# A helical minibinder against iridovirus subunit 454R

A binder that covers a mixed protein surface must solve two chemical problems at once. It has to fit the nonpolar side chains closely enough to displace water, and it has to leave polar and charged groups either solvated or paired. The site considered here, on the putative DNA-directed RNA polymerase subunit 454R from Iridoviridae, poses both problems: its helices and neighbouring loops present leucine, isoleucine and valine among hydroxyl, amide and charged groups.

Target sequence: MFSKSYQITKEMYEARGWQIIKEDELTILAKVNSRENTNPEFAIAKFIKTTQEIKSPPLSQIIDFSSNEYVCVTIICDGSITTNVKKIEQTTKGKVEIFHNKDLQMNITKYHLQPLFNKLLDEEAKDFKKKYIKCKIENGKKIILQSFPSMSKSDPIARFFKYQSGDVIKITNKDGFVSYRIVK

Starting minibinder, 66 residues: GREEALRRARREAAELRARFARLEAEYHEAYRRDPGGKARLKDLDDQLTEVAHRILKVYARIRELQ

Computed backbone of the complex, before any changes:
């Protein structure tokens, strides 16, 4: 049963700033860009039950939806995800993302102890890096003088928002304390 | 030119899709015959996954050519 992960996927798409435009029982279609002067871009989520015969996510559906002009294909499955299948996310440079149903049972951004996460806009991120990441040249190599905390692309928060390497994430805790992470 | 490259890429994708379908059929038959044959089923699953990766790369190339 995918009813909870279906709802969480809708919330995930909305948190990314995408607009849900069509919903079917096992499908969510969203518009990714909202700018008037750009060609429309779409994402699709598919919810796929495992059969007894093939326990990997249904590769045929991944192939089918990857032949279309979707900028993102989200697969939610209830079967095990092998390392080789997970590598499809890398092969498609993040166009395809694959979740297990159990990964989408809670909107992790709405847990009352969670901080607020905001991605800096490109110019903000560039200015932030210039101001706060200090370097010197030592033995012909660039040395970062101050280690900066990072967030992995595989972190559940990074996956939820679909953060990319190099993004600067502002974290606002419940007490108002602000910290930053760079996605790696 | 570009139109010729696009036709070749589409032909390659179709051939890989046909290969994927044959491997799927082979997997289902192997499973039906011996569901405990882990080595054979893993080998077929690895082949299916490899062909899927190739199809996805060809699809990316088709999008670049359009």
């Amino acid at each position: 049963m995918f009813s909870k992960s279906y709802q969480i996927t809708k919330e995930m798409y909305e948190a990314r700033g995408w607009q849900i435009i069509k919903e079917d029982e096992l499908t969510i279609l969203a518009k990714v860009n909202s700018r008037e002067n750009t060609n429309p871009e779409f994402a699709i989520a598919k919810f796929i039950k495992t059969t007894q015969e093939i326990k990997s996510p249904p590769l045929s559906q991944i192939i089918d939806f990857s032949s279309n002009e979707y900028v993102c294909v989200t697969i939610i499955c209830d079967g095990s995800i092998t390392t080789n299948v997970k590598k499809i996310e890398q092969t498609t440079k993040g166009k395809v993302e694959i979740f297990h149903n159990k990964d989408l049972q809670m909107n992790i951004t709405k847990y009352h102890l969670q901080p607020l996460f905001n991605k800096l806009l490109d110019e903000e991120a560039k200015d932030f890096k210039k101001k706060y990441i200090k370097c010197k040249i030592e033995n012909g190599k660039k040395i970062i003088l101050q280690s900066f905390p990072s967030m992995s692309k595989s972190d559940p928060i990074a996956r939820f928002f679909k953060y990319q390497s190099g993004d600067v994430i502002k974290i606002t805790n419940k007490d108002g304390f602000v910290s930053y992470r760079i996605v790696k | 030119g570009r139109e010729e490259a696009l036709r070749r890429a589409r032909r390659e994708a179709a051939e890989l899709r046909a290969r994927f379908a044959r491997l799927e059929a082979e997997y289902h038959e192997a499973y039906r015959r011996d569901p405990g044959g882990k080595a054979r089923l893993k080998d077929l699953d690895d082949q299916l996954t490899e062909v899927a990766h190739r199809i996805l790369k060809v699809y990316a190339r088709i999008r670049e050519l359009q």

All structures and binding outcomes described here are computed predictions, and none comes from an experiment. Each round makes one or two changes to the template, meaning the best design so far, and is judged against it.

## The helical face of the target

Round 1 combines F20->Y in binder helix 1 with L56->M in helix 2. The variant is predicted to bind less strongly than the template. Y20 keeps the phenylalanine's contacts with target L59, S60 and I63 and adds a hydrogen bond to the S60 backbone. Binder L56 rests against target I88 and T92, whereas M56 keeps T92 but leaves I88 for I63 and S66. The cost may lie in stripping water from the new hydroxyl or in exchanging a branched side chain for a flexible one, and the paired changes cannot separate these explanations.

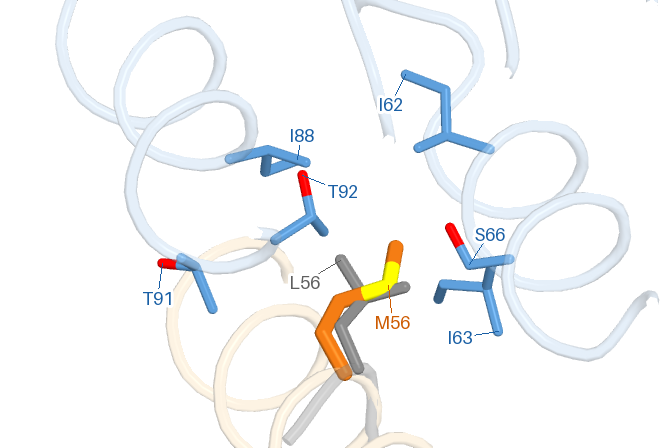
L56->M beside target I63, S66, I88 and T92, with the old side chain in gray, the new one in orange and target residues in blue. Only one of the repeated predictions is pictured each time, with dashes for its possible hydrogen bonds; the description keeps to bonds found in a majority of the models.

Round 2 tests H53->D, and the prediction is, in a word, neutral. The histidine lies against target K87 and I88 and forms hydrogen bonds to T91 and the N84 backbone. Aspartate retains only the bond to T91. Elsewhere, binder D45 and D46 gain hydrogen bonds to target N84 and binder T49 meets target I88, while binder A52 and L56 lose target L59 and I88, respectively. The gains plausibly offset the losses, and the template keeps H53.

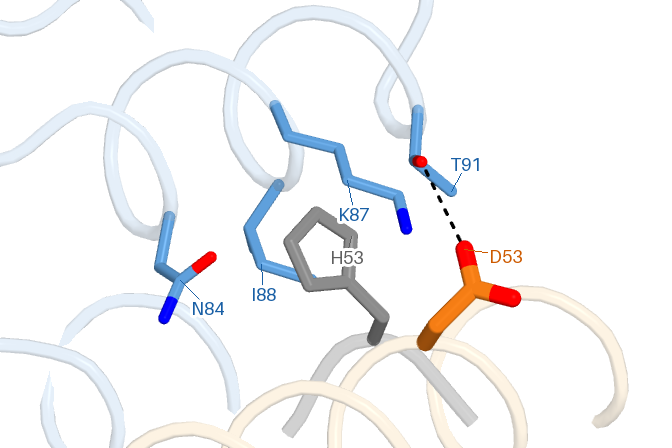
H53->D with target N84, K87, I88 and T91.

Under Y59->W, in round 3, predicted binding is impaired. The tyrosine spans target I63, S66 and S67, but the larger tryptophan engages only S67. Target I63 also loses binder A52, although it gains binder L56. A larger ring offers more surface only if it can lie against its partner, and the indole appears to fit this spot less well.

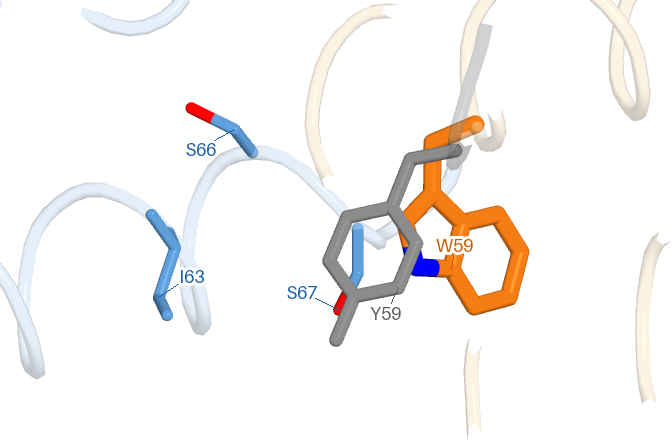
Y59->W with target I63, S66 and S67.

Round 4 introduces L56->H, and the modelled variant seems to bind far less strongly than the template. Leucine covers target I88 and T92, whereas the histidine variant cannot be placed reliably on the target. Its contacts are therefore unknown, but a flat, polar ring is probably a poor substitute for an aliphatic group next to isoleucine.

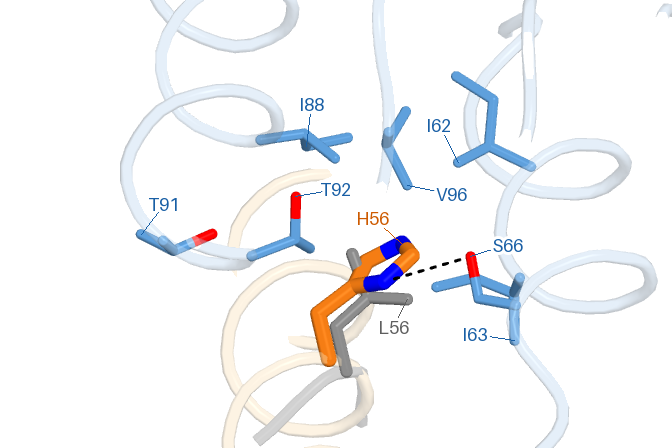
L56->H among target I62, I63, S66, I88, T91, T92 and V96.

## The aromatic side chains of the binder

Round 5 makes the change Y27->I, whose computed effect is best summed up as neutral. The tyrosine leans on target loop residues E53 and I54 and forms a hydrogen bond to the E53 backbone. Isoleucine merely grazes I54. Meanwhile binder L48 gains target L59, and binder A52 loses target I63. Either this loop contact contributes little or the adjustment compensates for it. The change is not kept.

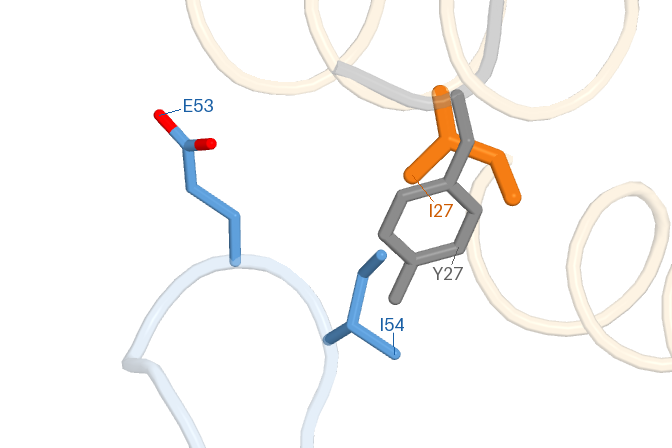
Y27->I with target E53 and I54.

With F20->L, in round 6, predicted binding is severely impaired. The phenylalanine ring lies across target L59, S60 and I63, and with leucine no dependable binding geometry emerges. Since both residues are hydrophobic, the result suggests that the reach and broad face of the ring matter here.

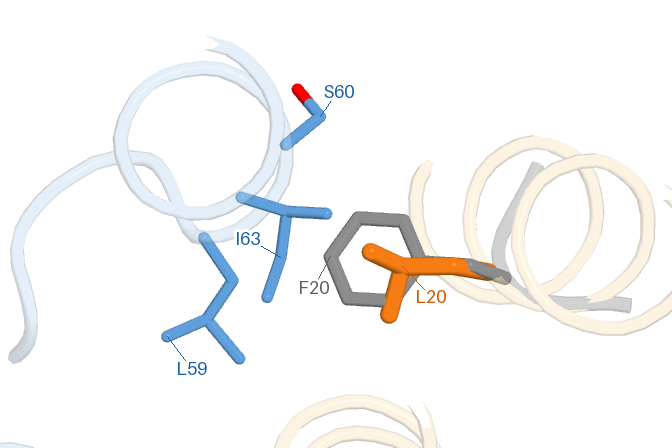
F20->L with target L59, S60 and I63.

Round 7 pairs Y31->W with Y59->H, giving a variant that is expected to bind less strongly than the template. Binder Y31 touches target E53 and forms a hydrogen bond to the Q52 backbone, while W31 only brushes target Q52 and K55. Binder H59 keeps target S67 and forms a hydrogen bond to S66, but lacks the tyrosine's contact with I63.

Binder D45, D46 and T49 gain hydrogen bonds to target N84 as binder H53 loses its own. Binder R17 also slips off target I63, and binder K57 off target T91. The new polar contacts apparently fail to repay the losses, though neither change can be blamed alone.

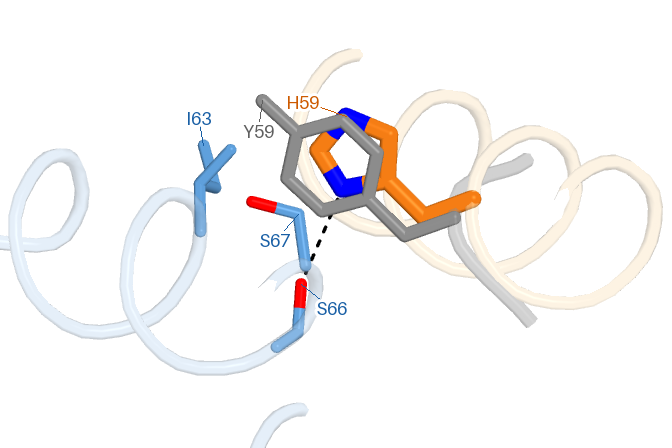
Y59->H with target I63, S66 and S67.

## Around target I63 and T91

For A52->G, in round 8, the one-word prediction is worse. The alanine methyl group sits against target L59 and I63, and glycine leaves only a faint contact with I63. A new hydrogen bond from binder E24 to target S60 and a contact between binder L56 and target I63 do not make up the difference. Glycine probably leaves a small void, and it may also loosen the helix.

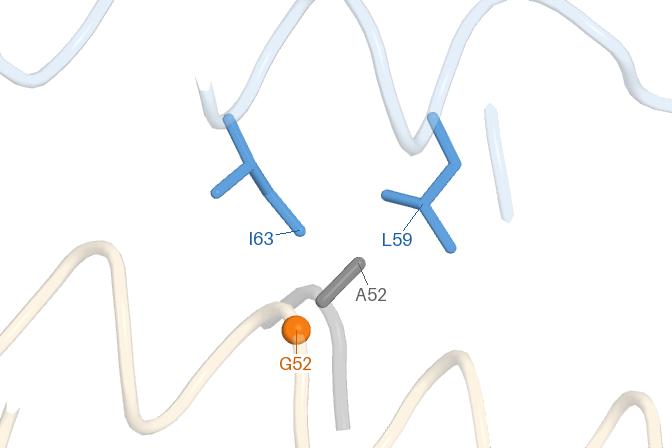
A52->G with target L59 and I63.

Under I55->M and L56->A together, in round 9, computed binding is greatly impaired. In the template, I55 meets target I63 and L56 meets target I88 and T92. The variant has no trustworthy bound arrangement to compare with this. Shortening L56 would remove nonpolar surface, in keeping with the other setbacks involving that position, but M55 may share the responsibility.

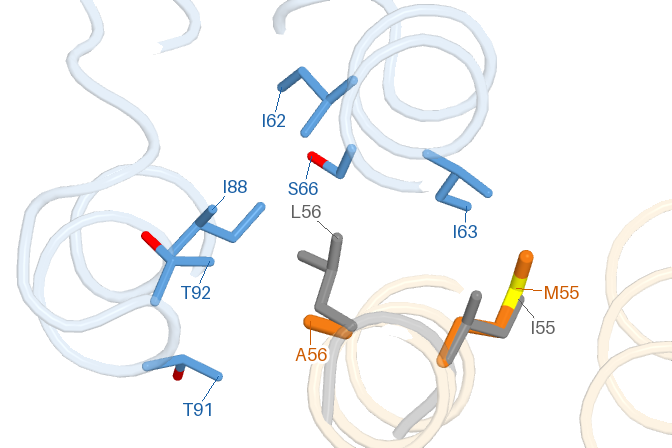
L56->A and I55->M laid onto the template's pose, with target I62, I63, S66, I88, T91 and T92.

Round 10 tests K57->L, and in the prediction this variant seems to bind less strongly than the template. Lysine lies against target T91, while leucine finds no lasting partner. Binder D45 and D46 gain hydrogen bonds to target N84, binder H53 gives up its bond to that residue and settles against target T91, and binder A52 loses target L59. A long, flexible side chain with a charged tip may suit this position better than a branched hydrocarbon.

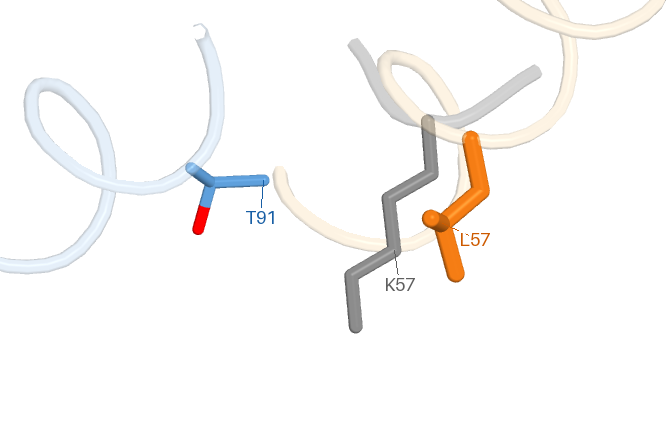
K57->L with target T91.

Round 11 introduces A52->P, and the computed verdict is far worse. Alanine fits against target L59 and I63, but the proline variant adopts no credible position on the target. Proline lacks the backbone amide hydrogen that a helix needs, so it probably distorts helix 2 where it approaches the target closely.

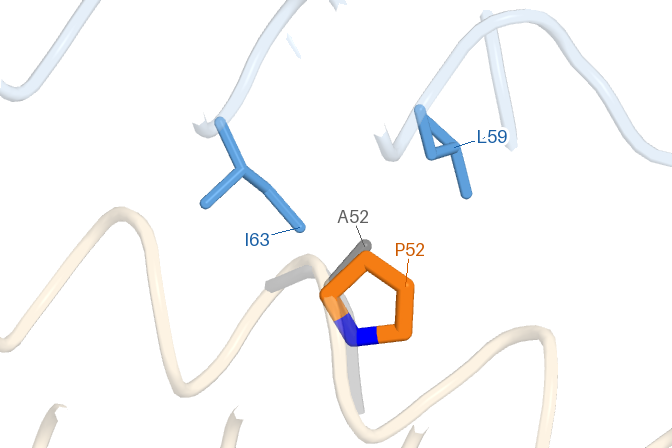
A52->P with target L59 and I63.

With R17->M, in round 12, modelled binding is sharply impaired. This arginine in helix 1 rests against target I63 and forms a salt bridge with target D64. Methionine could supply nonpolar surface but has no charge, and the variant's placement is uncertain. The lost ion pair is the likeliest explanation. The starting design is still the template.

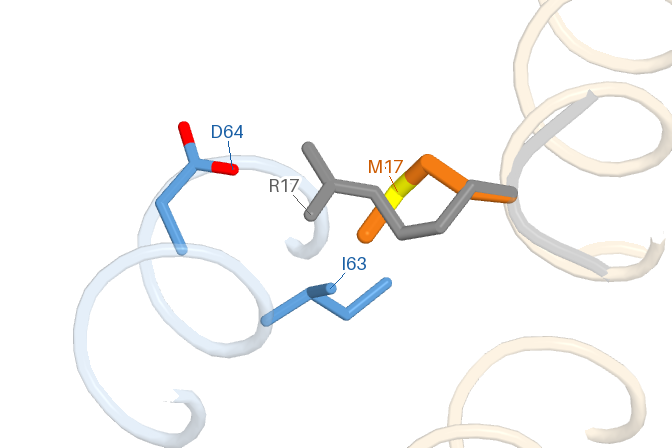
R17->M laid onto the template's pose, with target I63 and D64.

## The margins and the outer surface

Round 13 makes the change R54->Q in helix 2, and the variant is predicted to bind more strongly than the template. Neither residue makes a persistent contact with the target, so the contacts do not explain the result. Removing a positive charge might ease the approach to a surface bearing several lysines, but that is conjecture. Q54 enters the template.

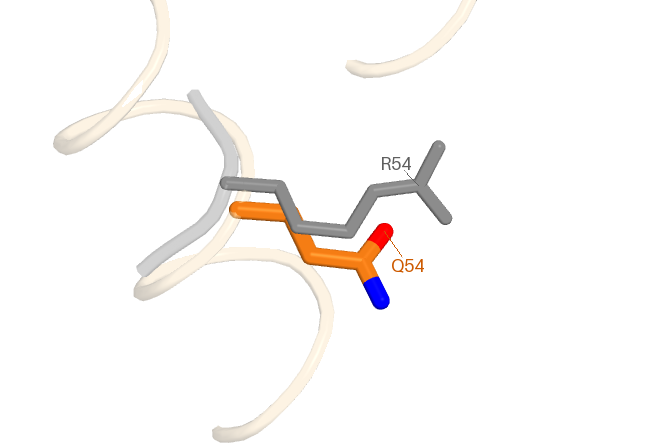
R54->Q, with no target residue near enough to be drawn.

Round 14 tests A60->V, and the prediction is, in short, better. Alanine has no regular partner on the target, whereas valine reaches target T92 and K93. Its added methyl groups plausibly meet the threonine methyl and the hydrocarbon stem of the lysine, extending the contact surface one helical turn beyond binder L56. V60 is carried forward with Q54.

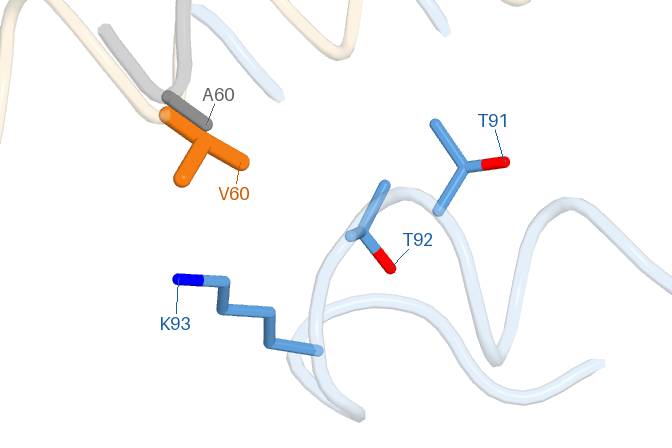
A60->V with target T91, T92 and K93.

Under E50->D, in round 15, predicted binding is preserved. Neither acid at this helix 2 position engages the target consistently. The change shortens the side chain while conserving its charge, which presumably leaves the interface much as it was. The template retains E50.

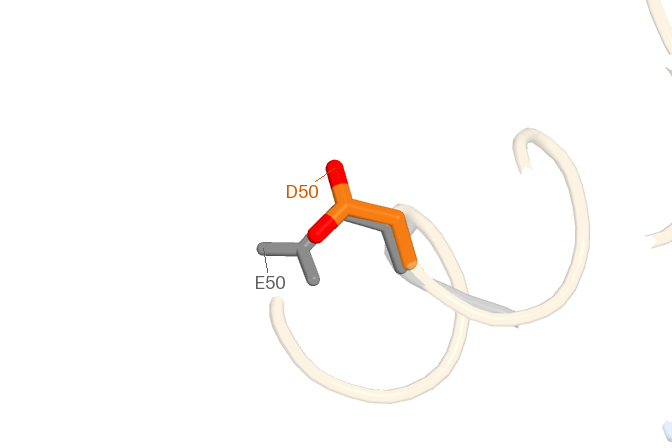
E50->D, with no target residue close enough to show.

Round 16 introduces A5->E, and the modelled variant seems to bind about as strongly as the template. The position lies near the start of helix 1 and has no stable target contact before or after the change. The added carboxylate probably remains in water, and the change is not adopted.

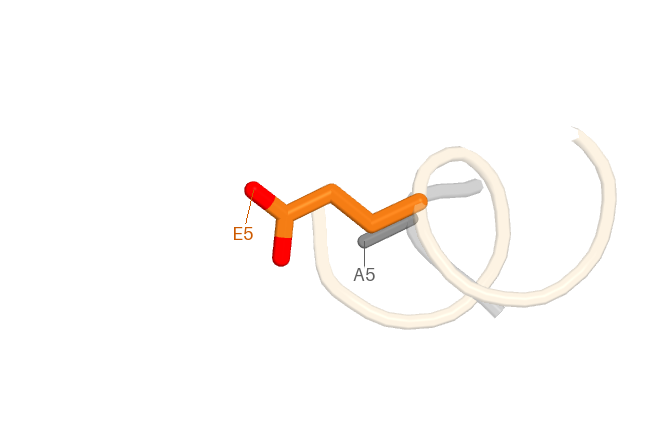
A5->E, with no target residue within drawing range.

Round 17 combines T49->I with K57->R, and the computed outcome is, in a word, better. Threonine touches only target N84, while isoleucine also reaches L59 and V85. Binder R57 only skims target T91, where lysine made fuller contact, and binder H28 ceases to lie against target E53, though their hydrogen bond remains. The wider nonpolar contact of I49 is an attractive explanation, and arginine conserves the charge that leucine removed at position 57. Neither change is tested alone, so the credit belongs to the pair, and both are kept.

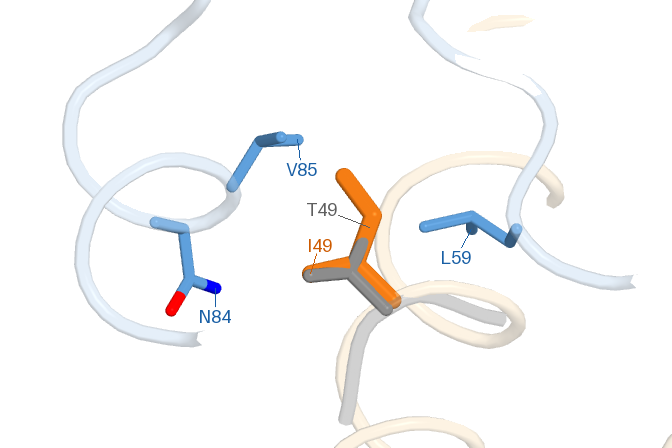
T49->I with target L59, N84 and V85.

## The interface as a whole

The best design carries T49->I, R54->Q, K57->R and A60->V. It is predicted to bind far better than the starting design, and its interface is modelled with confidence. Near the end of helix 2, binder E64 forms a salt bridge with target K93. Binder R63 forms a hydrogen bond to the backbone of target T92, although it remains near the like charge of target K95.

Final sequence: GREEALRRARREAAELRARFARLEAEYHEAYRRDPGGKARLKDLDDQLIEVAHQILRVYVRIRELQ

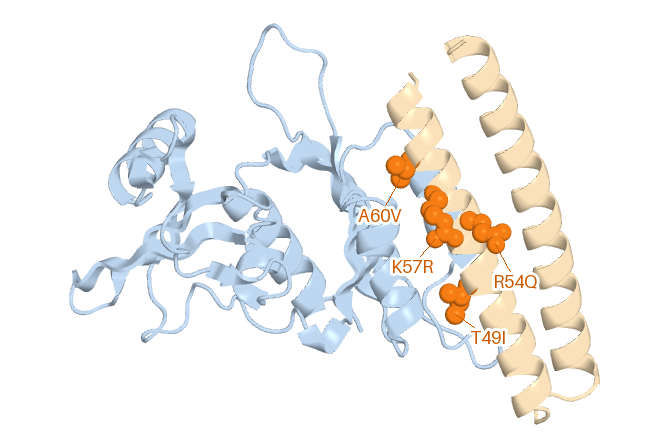
The final complex, with the target in pale blue, the binder in pale orange and side chains that differ from the start as orange spheres.

The predictions favor a binder that closely covers target L59, I63 and I88. On helix 1, this means phenylalanine at position 20, supported by an arginine at 17 that pairs with target D64. On helix 2, it means a small, helix-forming alanine at 52, leucine at 56 beside I55, and tyrosine at 59. Valine at 60 extends the covered surface, and isoleucine at 49 with arginine at 57 is favored as a pair. Glutamine at 54 helps without an evident contact.

Binder positions 5, 27, 50 and 53 each tolerate the one substitution tried, and additional hydrogen bonds do not by themselves ensure stronger predicted binding. The changes to avoid are glycine or proline at 52, a polar ring at 56, leucine at 20 or 57, tryptophan at 59, and loss of the charge at 17. Overall, the predictions favor preserving the fitted centre and its salt bridge while adding branched nonpolar side chains at the margins, where they can reach the target.